# Point mutations in a minibinder against a carboxymuconolactone decarboxylase-like protein

## The starting design

The starting design is a helical minibinder of 65 residues that lays its second and third helices against a bacterial carboxymuconolactone decarboxylase-like domain-containing protein. All structures and binding outcomes described here are computed, and none comes from experiment.

Target sequence: MARVPFATRENMTPAGQKIWDDIESSRGGVARNYAALLTNPEAADALAGLGGYARYVTPLDLRVKTLAILTAAREAHGHYVWTVNQRGAKEAGISDDIVSAIHEFRAPVGLDAKDAVVVQFVLELLRQHRVSDATFEALRSQVGDAGVVDVLVVSGYYHTLAHALQALEVELPEGTSSALTYQTGNAPGN

Starting binder: KKYTREDATQIVKDYIKENPEDDFIALEAHIMKIFPNDASLRVFSYRLWRKLKKELFGHDGVFFI

Predicted structure:
Amino acid sequence: MARVPFATRENMTPAGQKIWDDIESSRGGVARNYAALLTNPEAADALAGLGGYARYVTPLDLRVKTLAILTAAREAHGHYVWTVNQRGAKEAGISDDIVSAIHEFRAPVGLDAKDAVVVQFVLELLRQHRVSDATFEALRSQVGDAGVVDVLVVSGYYHTLAHALQALEVELPEGTSSALTYQTGNAPGN
Amino acid sequence: KKYTREDATQIVKDYIKENPEDDFIALEAHIMKIFPNDASLRVFSYRLWRKLKKELFGHDGVFFI
């Protein structure tokens, strides 16, 4: 279920079908996230292009990429993006304790220095709408100038996707439940 | 070391043989360790893995739940 119809390939124009097929080919299928967005095929195509770079093309270390994704998804309260992407934390070498720290808004406290810089950068950007000189230089030192651009692209894409899926109330994949627990109180969720 | 598409093909085939139960997430992590700086070979490898899984098992890795 979603607030917009899920697209089906057979009901699209030939141009829309091309976009559907491109997304299906690159992702191995059209999941509910992109089936909802394909209600507007050109918008979905543009977003999938950015997502394809963020997921498959960036040379960012998988650990750095995954920390940025999870931090952005948590800040957006993104049930879909968090639940799907937290499965990859183990493969990226991210411990359950680190995932818990992000989930509970404790991060970057308790993280080692390299992980903390990635989380701090994304948090400063999303919460304060700017990044301090110290945090910026610390990330640049770890990932280089191009890596900083890629952290921005990765965190921005997944934050945008998380908001889109929240606003459209896109259901999680069949047979899944959210791995994200909303907490009130001191959470910095605006 | 510089890898070719032929190298990547063999790596993917070997991965499938040795890890027939692994899903895309495990493959992605494996390929990222081998080709961290070659996006073209990573994308080639991901698409090849999906193609070969479908040919060998009648489904691709996305529907392997």
């Amino acid at each position: 279920m979603a607030r917009v119809p899920f697209a089906t390939r057979e009901n699209m124009t030939p141009a829309g079908q091309k976009i559907w097929d491109d997304i299906e080919s690159s992702r191995g299928g059209v999941a509910r996230n992109y089936a909802a967005l394909l209600t507007n095929p050109e918008a979905a195509d543009a977003l999938a292009g950015l997502g394809g770079y963020a997921r498959y093309v960036t040379p960012l270390d998988l650990r750095v990429k995954t920390l940025a994704i999870l931090t952005a998804a948590r800040e957006a309260h993104g049930h879909y993006v968090w639940t799907v992407n937290q499965r990859g934390a183990k493969e990226a070498g991210i411990s359950d304790d680190i995932v818990s720290a992000i989930h509970e808004f404790r991060a970057p406290v308790g993280l080692d220095a390299k992980d903390a810089v990635v989380v701090q950068f994304v948090l400063e950007l999303l919460r304060q709408h700017r990044v301090s000189d110290a945090t910026f230089e610390a990330l640049r030192s770890q990932v280089g100038d191009a890596g900083v651009v890629d952290v921005l692209v990765v965190s921005g894409y997944y934050h945008t996707l998380a908001h889109a899926l929240q606003a459209l109330e896109v259901e999680l994949p069949e047979g899944t439940s959210s791995a994200l627990t909303y907490q009130t109180g001191n959470a910095p969720g605006n | 070391k510089k890898y070719t598409r032929e190298d990547a093909t063999q790596i993917v085939k070997d991965y499938i043989k040795e890890n027939p139960e692994d899903d895309f997430i495990a493959l992605e992590a494996h390929i990222m360790k081998i080709f961290p700086n070659d996006a073209s070979l990573r994308v080639f490898s991901y698409r090849l893995w999906r193609k070969l899984k479908k040919e060998l098992f009648g489904h691709d890795g996305v529907f392997f739940i």

On binder helix 2, F24 rests against target Y56, I25 lies across target R87, G88 and E91, and A29 also meets E91. Salt bridges join binder E28 to target R55, and binder D23, in the preceding loop, to target R87.

On helix 3, A39 and Y46 sit against target V57 and Y56, respectively, while R42 hydrogen-bonds to the backbone of target V57 and T58. Farther along, binder R47 and R50 reach the target segment from S25 to G28.

Each round makes one mutation in the parent, the best binder so far, and is judged against it.

## Round 1: E28P

Proline replaces E28, the helix 2 partner of target R55. The mutation is predicted to destabilize the complex severely, and no reliable binding pose emerges. Proline removes the negative charge and cannot donate a helical backbone hydrogen bond, so either effect could be responsible.

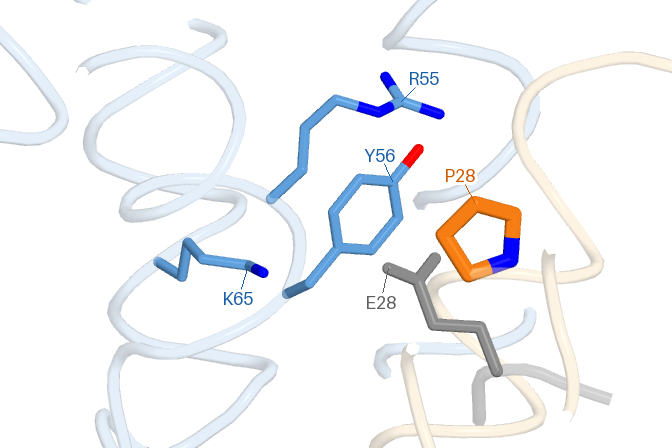
E28P is shown with the old side chain in gray, the new one in orange, and target R55, Y56 and K65 in blue. Each close-up shows one of several predicted models, with close polar atoms joined by dashes; the text follows the consensus of the predictions, so the two can differ.

## Round 2: P36L

P36, a loop residue that only grazes target P59, becomes leucine. The result is a large predicted loss, with the binder's placement left uncertain. So slight a contact does not explain this; proline may instead shape the turn that positions helix 3.

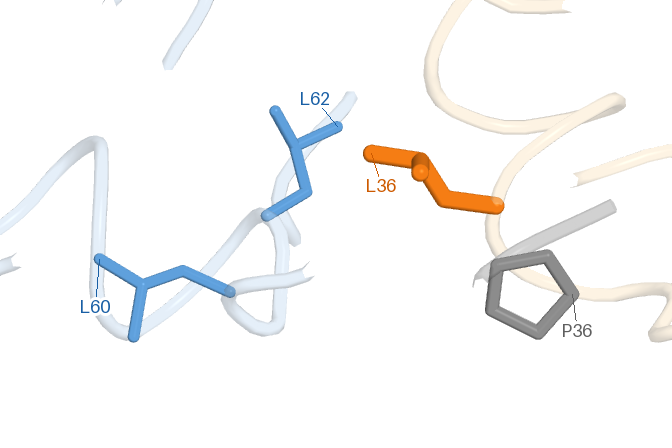
P36L is shown with target L60 and L62.

## Round 3: E28N

E28, which forms the salt bridge with target R55, changes to the shorter, neutral asparagine. This is predicted to be very harmful, and the binder again lacks a dependable pose. Both substitutions remove the charge, suggesting that the bridge matters, although asparagine is also a poor helix former.

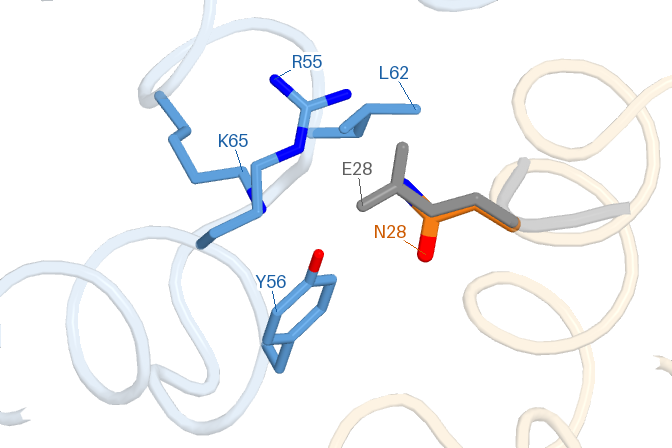
E28N is overlaid on the parent's pose beside target R55, Y56, L62 and K65.

## Round 4: R47Y

Tyrosine takes the place of R47 on helix 3, which hydrogen-bonds to target S25. The exchange is predicted to be harmless but brings no advantage, so the parent stays. Y47 only brushes S25, implying that the hydrogen bond contributes little.

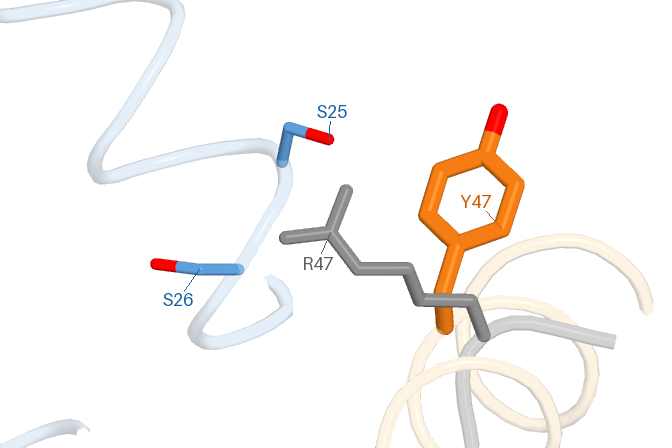
R47Y appears next to target S25 and S26.

## Round 5: F24V

F24, whose ring lies against target Y56, is reduced to valine. The outcome is a predicted loss, and the variant cannot be placed with confidence. A small, branched side chain probably cannot supply the reach and flat surface of the ring.

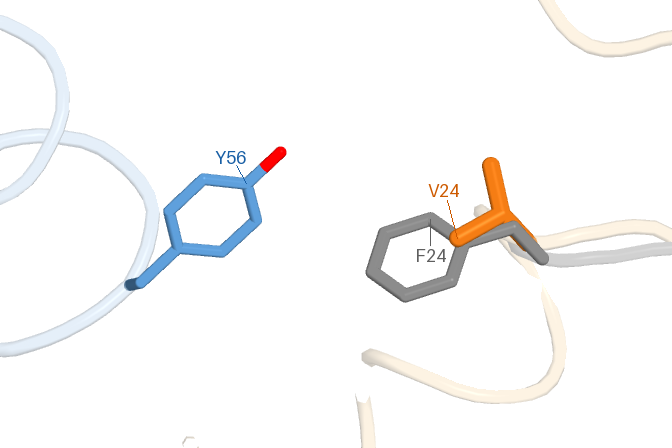
F24V is shown with target Y56.

## Round 6: V43R

V43 on helix 3, in light contact with target Y56 and V57, becomes arginine. This is predicted to destabilize the complex greatly. No trustworthy pose remains to inspect, but a long, charged side chain plausibly crowds the neighboring nonpolar contacts.

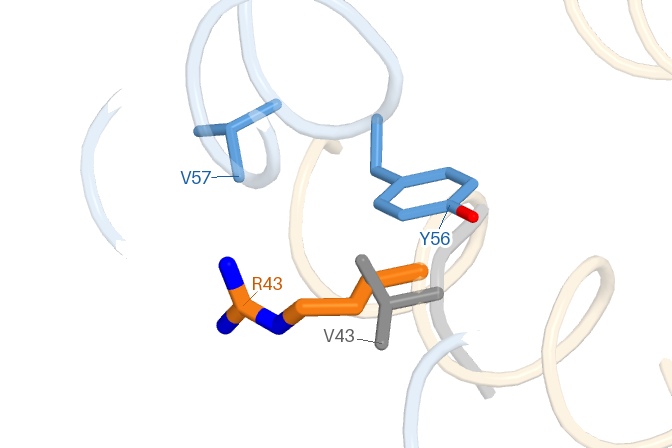
V43R is drawn with target Y56 and V57.

## Round 7: R50F

Phenylalanine replaces R50 on helix 3, which hydrogen-bonds to the backbone of target S26 and R27 and leans on R27 and G28. The predicted gain is large, and this variant becomes the parent.

F50 gives up the hydrogen bonds and lies over target S26, R27 and G28, while binder K54 gains a salt bridge to target E24. Glycine leaves the backbone exposed at this helix end, which may suit a flat ring. Removing a positive charge near target R27 could also help.

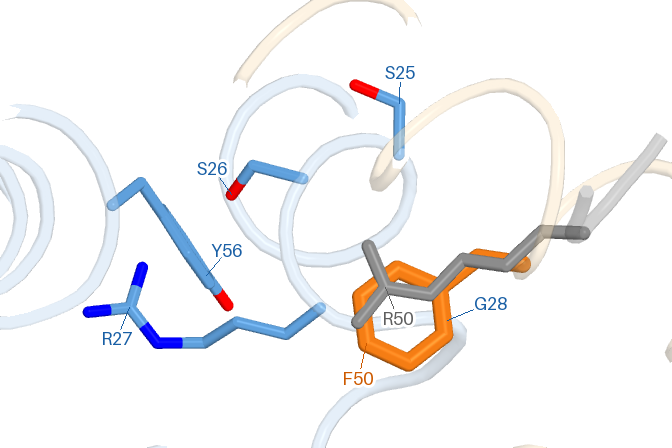
R50F is shown among target S25, S26, R27, G28 and Y56.

## Round 8: I65A

The binder's last residue, I65, is trimmed to alanine. In the parent it contacts target R55 and Y56 and makes a backbone hydrogen bond to target R27. The mutation is predicted to be neutral and is not kept. A65 makes only faint contacts elsewhere, with target N33, N85, Y157, Y158 and L161, suggesting an adaptable tail that contributes little.

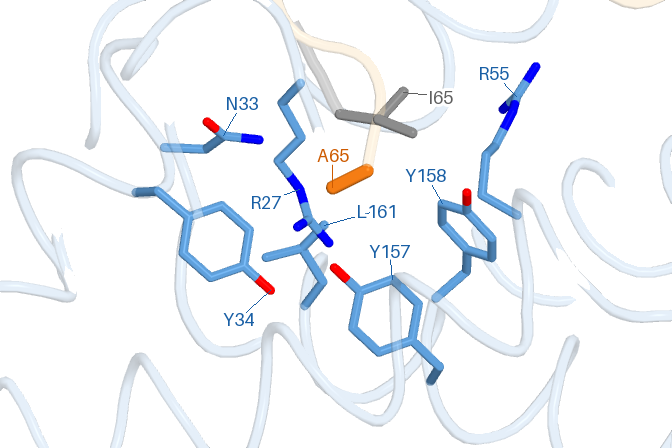
I65A appears with target R27, N33, Y34, R55, Y157, Y158 and L161.

## Round 9: F24I

Isoleucine is substituted for F24, the helix 2 contact with target Y56. The mutation is predicted to be harmful. I24 finds no consistent partner, and new tail contacts (binder F64 with target R55, binder I65 with target N33 and Y158) do not compensate. Together with the valine result, this suggests that hydrophobicity alone is insufficient here.

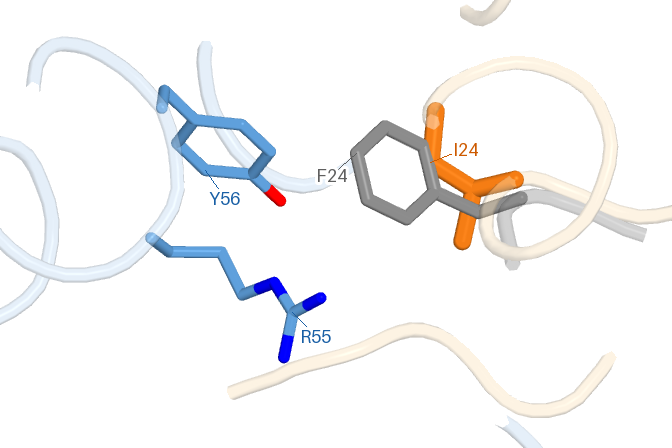
F24I is drawn beside target R55 and Y56.

## Round 10: V62I

V62, a tail residue resting on target G29, is lengthened to isoleucine. Predicted binding is essentially unchanged, and the parent is retained. I62 shifts to target G28, and binder I25 loses its contact with target R87, a rearrangement of little apparent consequence.

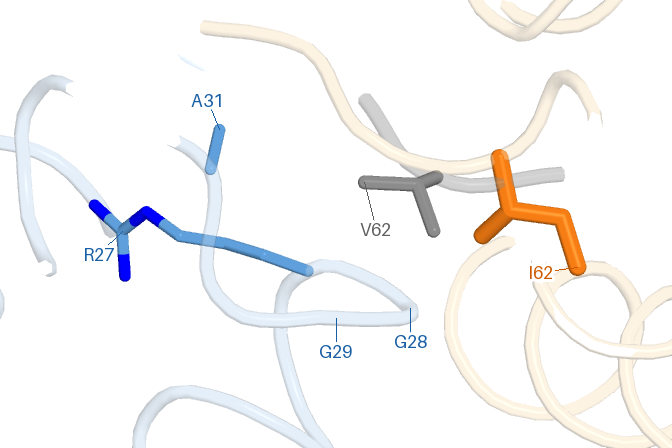
V62I is shown with target R27, G28, G29 and A31.

## Round 11: R42A

Alanine replaces R42, which hydrogen-bonds from helix 3 to the backbone of target V57 and T58. A large predicted loss follows, with no well-defined pose. Arginine probably anchors the helix through the target's backbone carbonyls, which a methyl group cannot do.

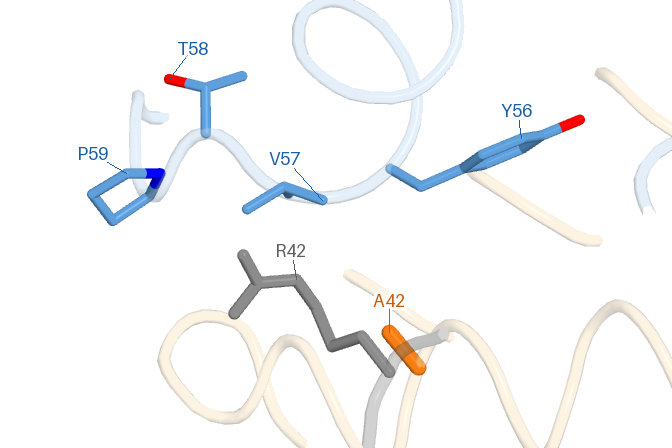
R42A appears beside target Y56, V57, T58 and P59.

## Round 12: Y46E

Y46 on helix 3, packed against target Y56, becomes glutamate. The change is predicted to be highly damaging, and the binding arrangement is no longer clear. It likely both removes aromatic packing and puts a charge where shedding water is costly.

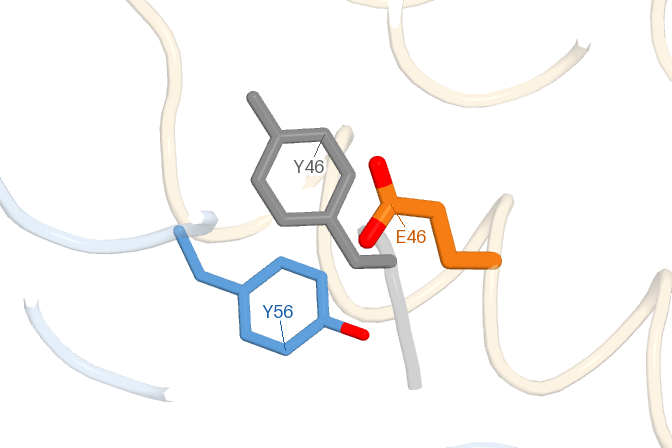
Y46E is drawn with target Y56.

## Round 13: A29R

A29 on helix 2, which in this parent just skims target L62 and E91, is enlarged to arginine. This is predicted to destabilize the complex. R29 presses against L62, but target R87 loses both its salt bridge with binder D23 and its packing with binder I25. The added bulk may nudge helix 2 out of place, and no salt bridge to target E91 appears in return.

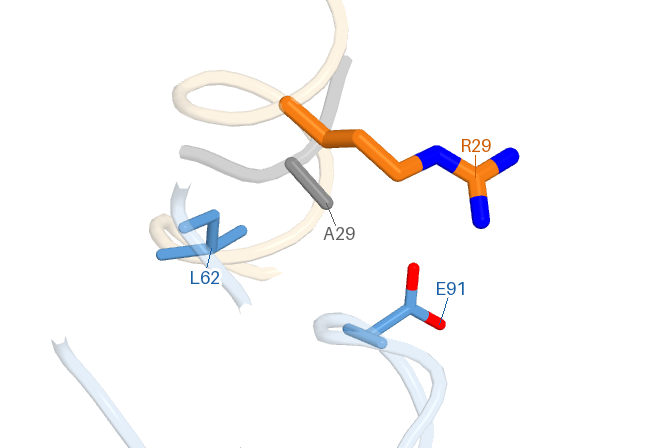
A29R is shown with target L62 and E91.

## Round 14: I25F

Phenylalanine replaces I25, the helix 2 residue lying across target R87, G88 and E91. The mutation is predicted to stabilize the complex and is carried forward.

F25 keeps target R87 and G88, leaves E91, and reaches R55 and V84. Binder A26 now meets target E91, and binder F24 adds a contact with target R55. The larger ring seems to span two target helices, where it can pack against valine and the nonpolar stems of the arginines.

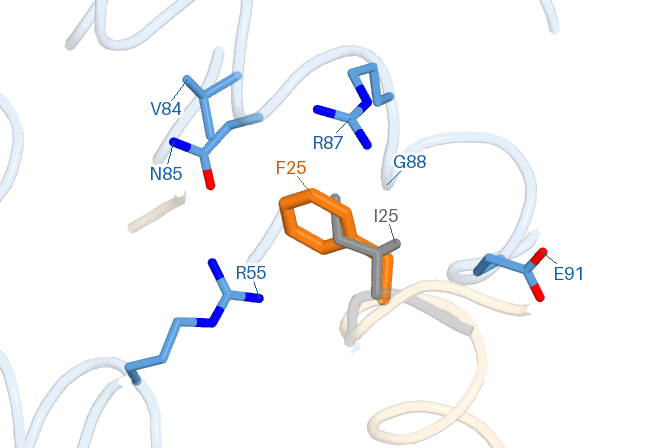
I25F is shown among target R55, V84, N85, R87, G88 and E91.

## Round 15: F63V

F63, a tail residue in marginal contact with target A31, becomes valine. Neither a gain nor a loss is predicted, so the parent stands. V63 lightly touches target R27 and G28, and the ring appears dispensable.

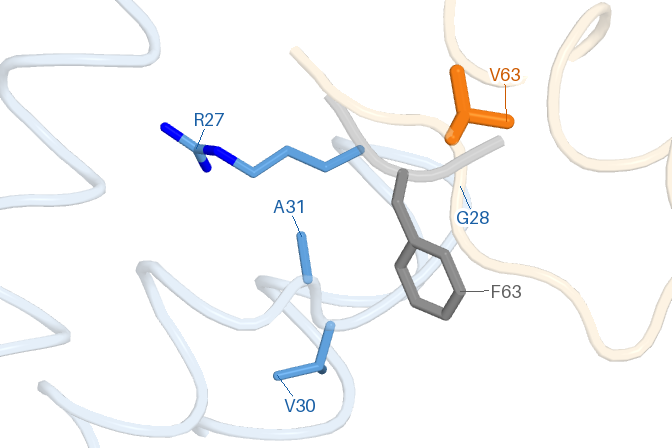
F63V appears with target R27, G28, V30 and A31.

## Round 16: R42L

R42, the hydrogen-bond donor to the backbone of target V57 and T58, changes to leucine. The result is a predicted loss. L42 lacks those bonds and only grazes target Y56. As with alanine, a nonpolar side chain seems unable to stand in for arginine, although this variant retains a pose.

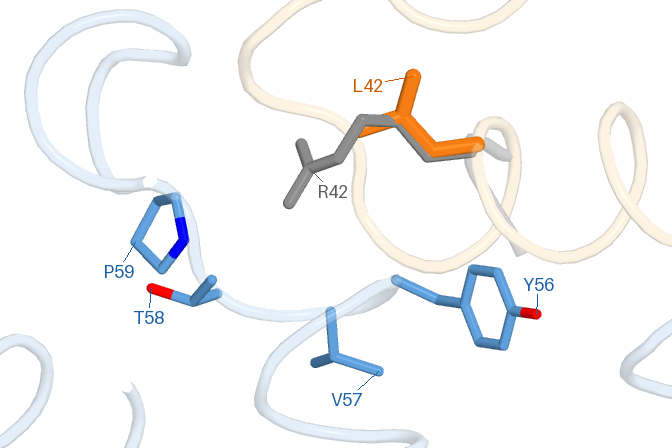
R42L is drawn beside target Y56, V57, T58 and P59.

## The final design: I25F+R50F

The best design carries I25F+R50F. It represents a large predicted gain over the start, and its interface is modelled with confidence.

Final binder: KKYTREDATQIVKDYIKENPEDDFFALEAHIMKIFPNDASLRVFSYRLWFKLKKELFGHDGVFFI

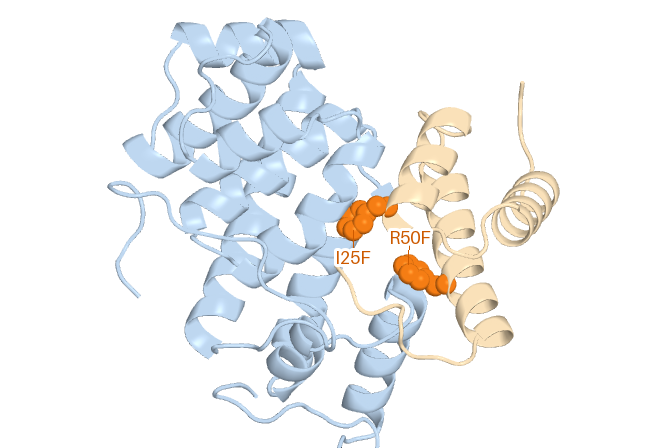
The whole final complex is shown with the target in pale blue, the binder in pale orange and the I25F+R50F side chains as orange spheres.

## What the target wants from a binder

The predictions favor a nonpolar, largely aromatic cluster around target Y56, which binder F24, V43, Y46 and F50 all contact in the final model. Phenylalanine is preferred to arginine at binder position 50, over target S26 to G28, and to isoleucine at position 25, between target R55 and the helix bearing V84 to G88.

They also favor keeping specific polar anchors: arginine at binder position 42 for the backbone of target V57 and T58, and glutamate at position 28, which pairs with target R55 and K65 in the final model. The salt bridges from binder D23 and K54 may help, but neither residue is mutated directly. Binder position 47 and tail positions 62, 63 and 65 tolerate the substitutions tried.

In the binder, the predictions argue against branched aliphatic residues at 24, proline or asparagine at 28, arginine at 29 or 43, nonpolar replacements at 42, glutamate at 46, and exchanging the loop proline at 36 for leucine.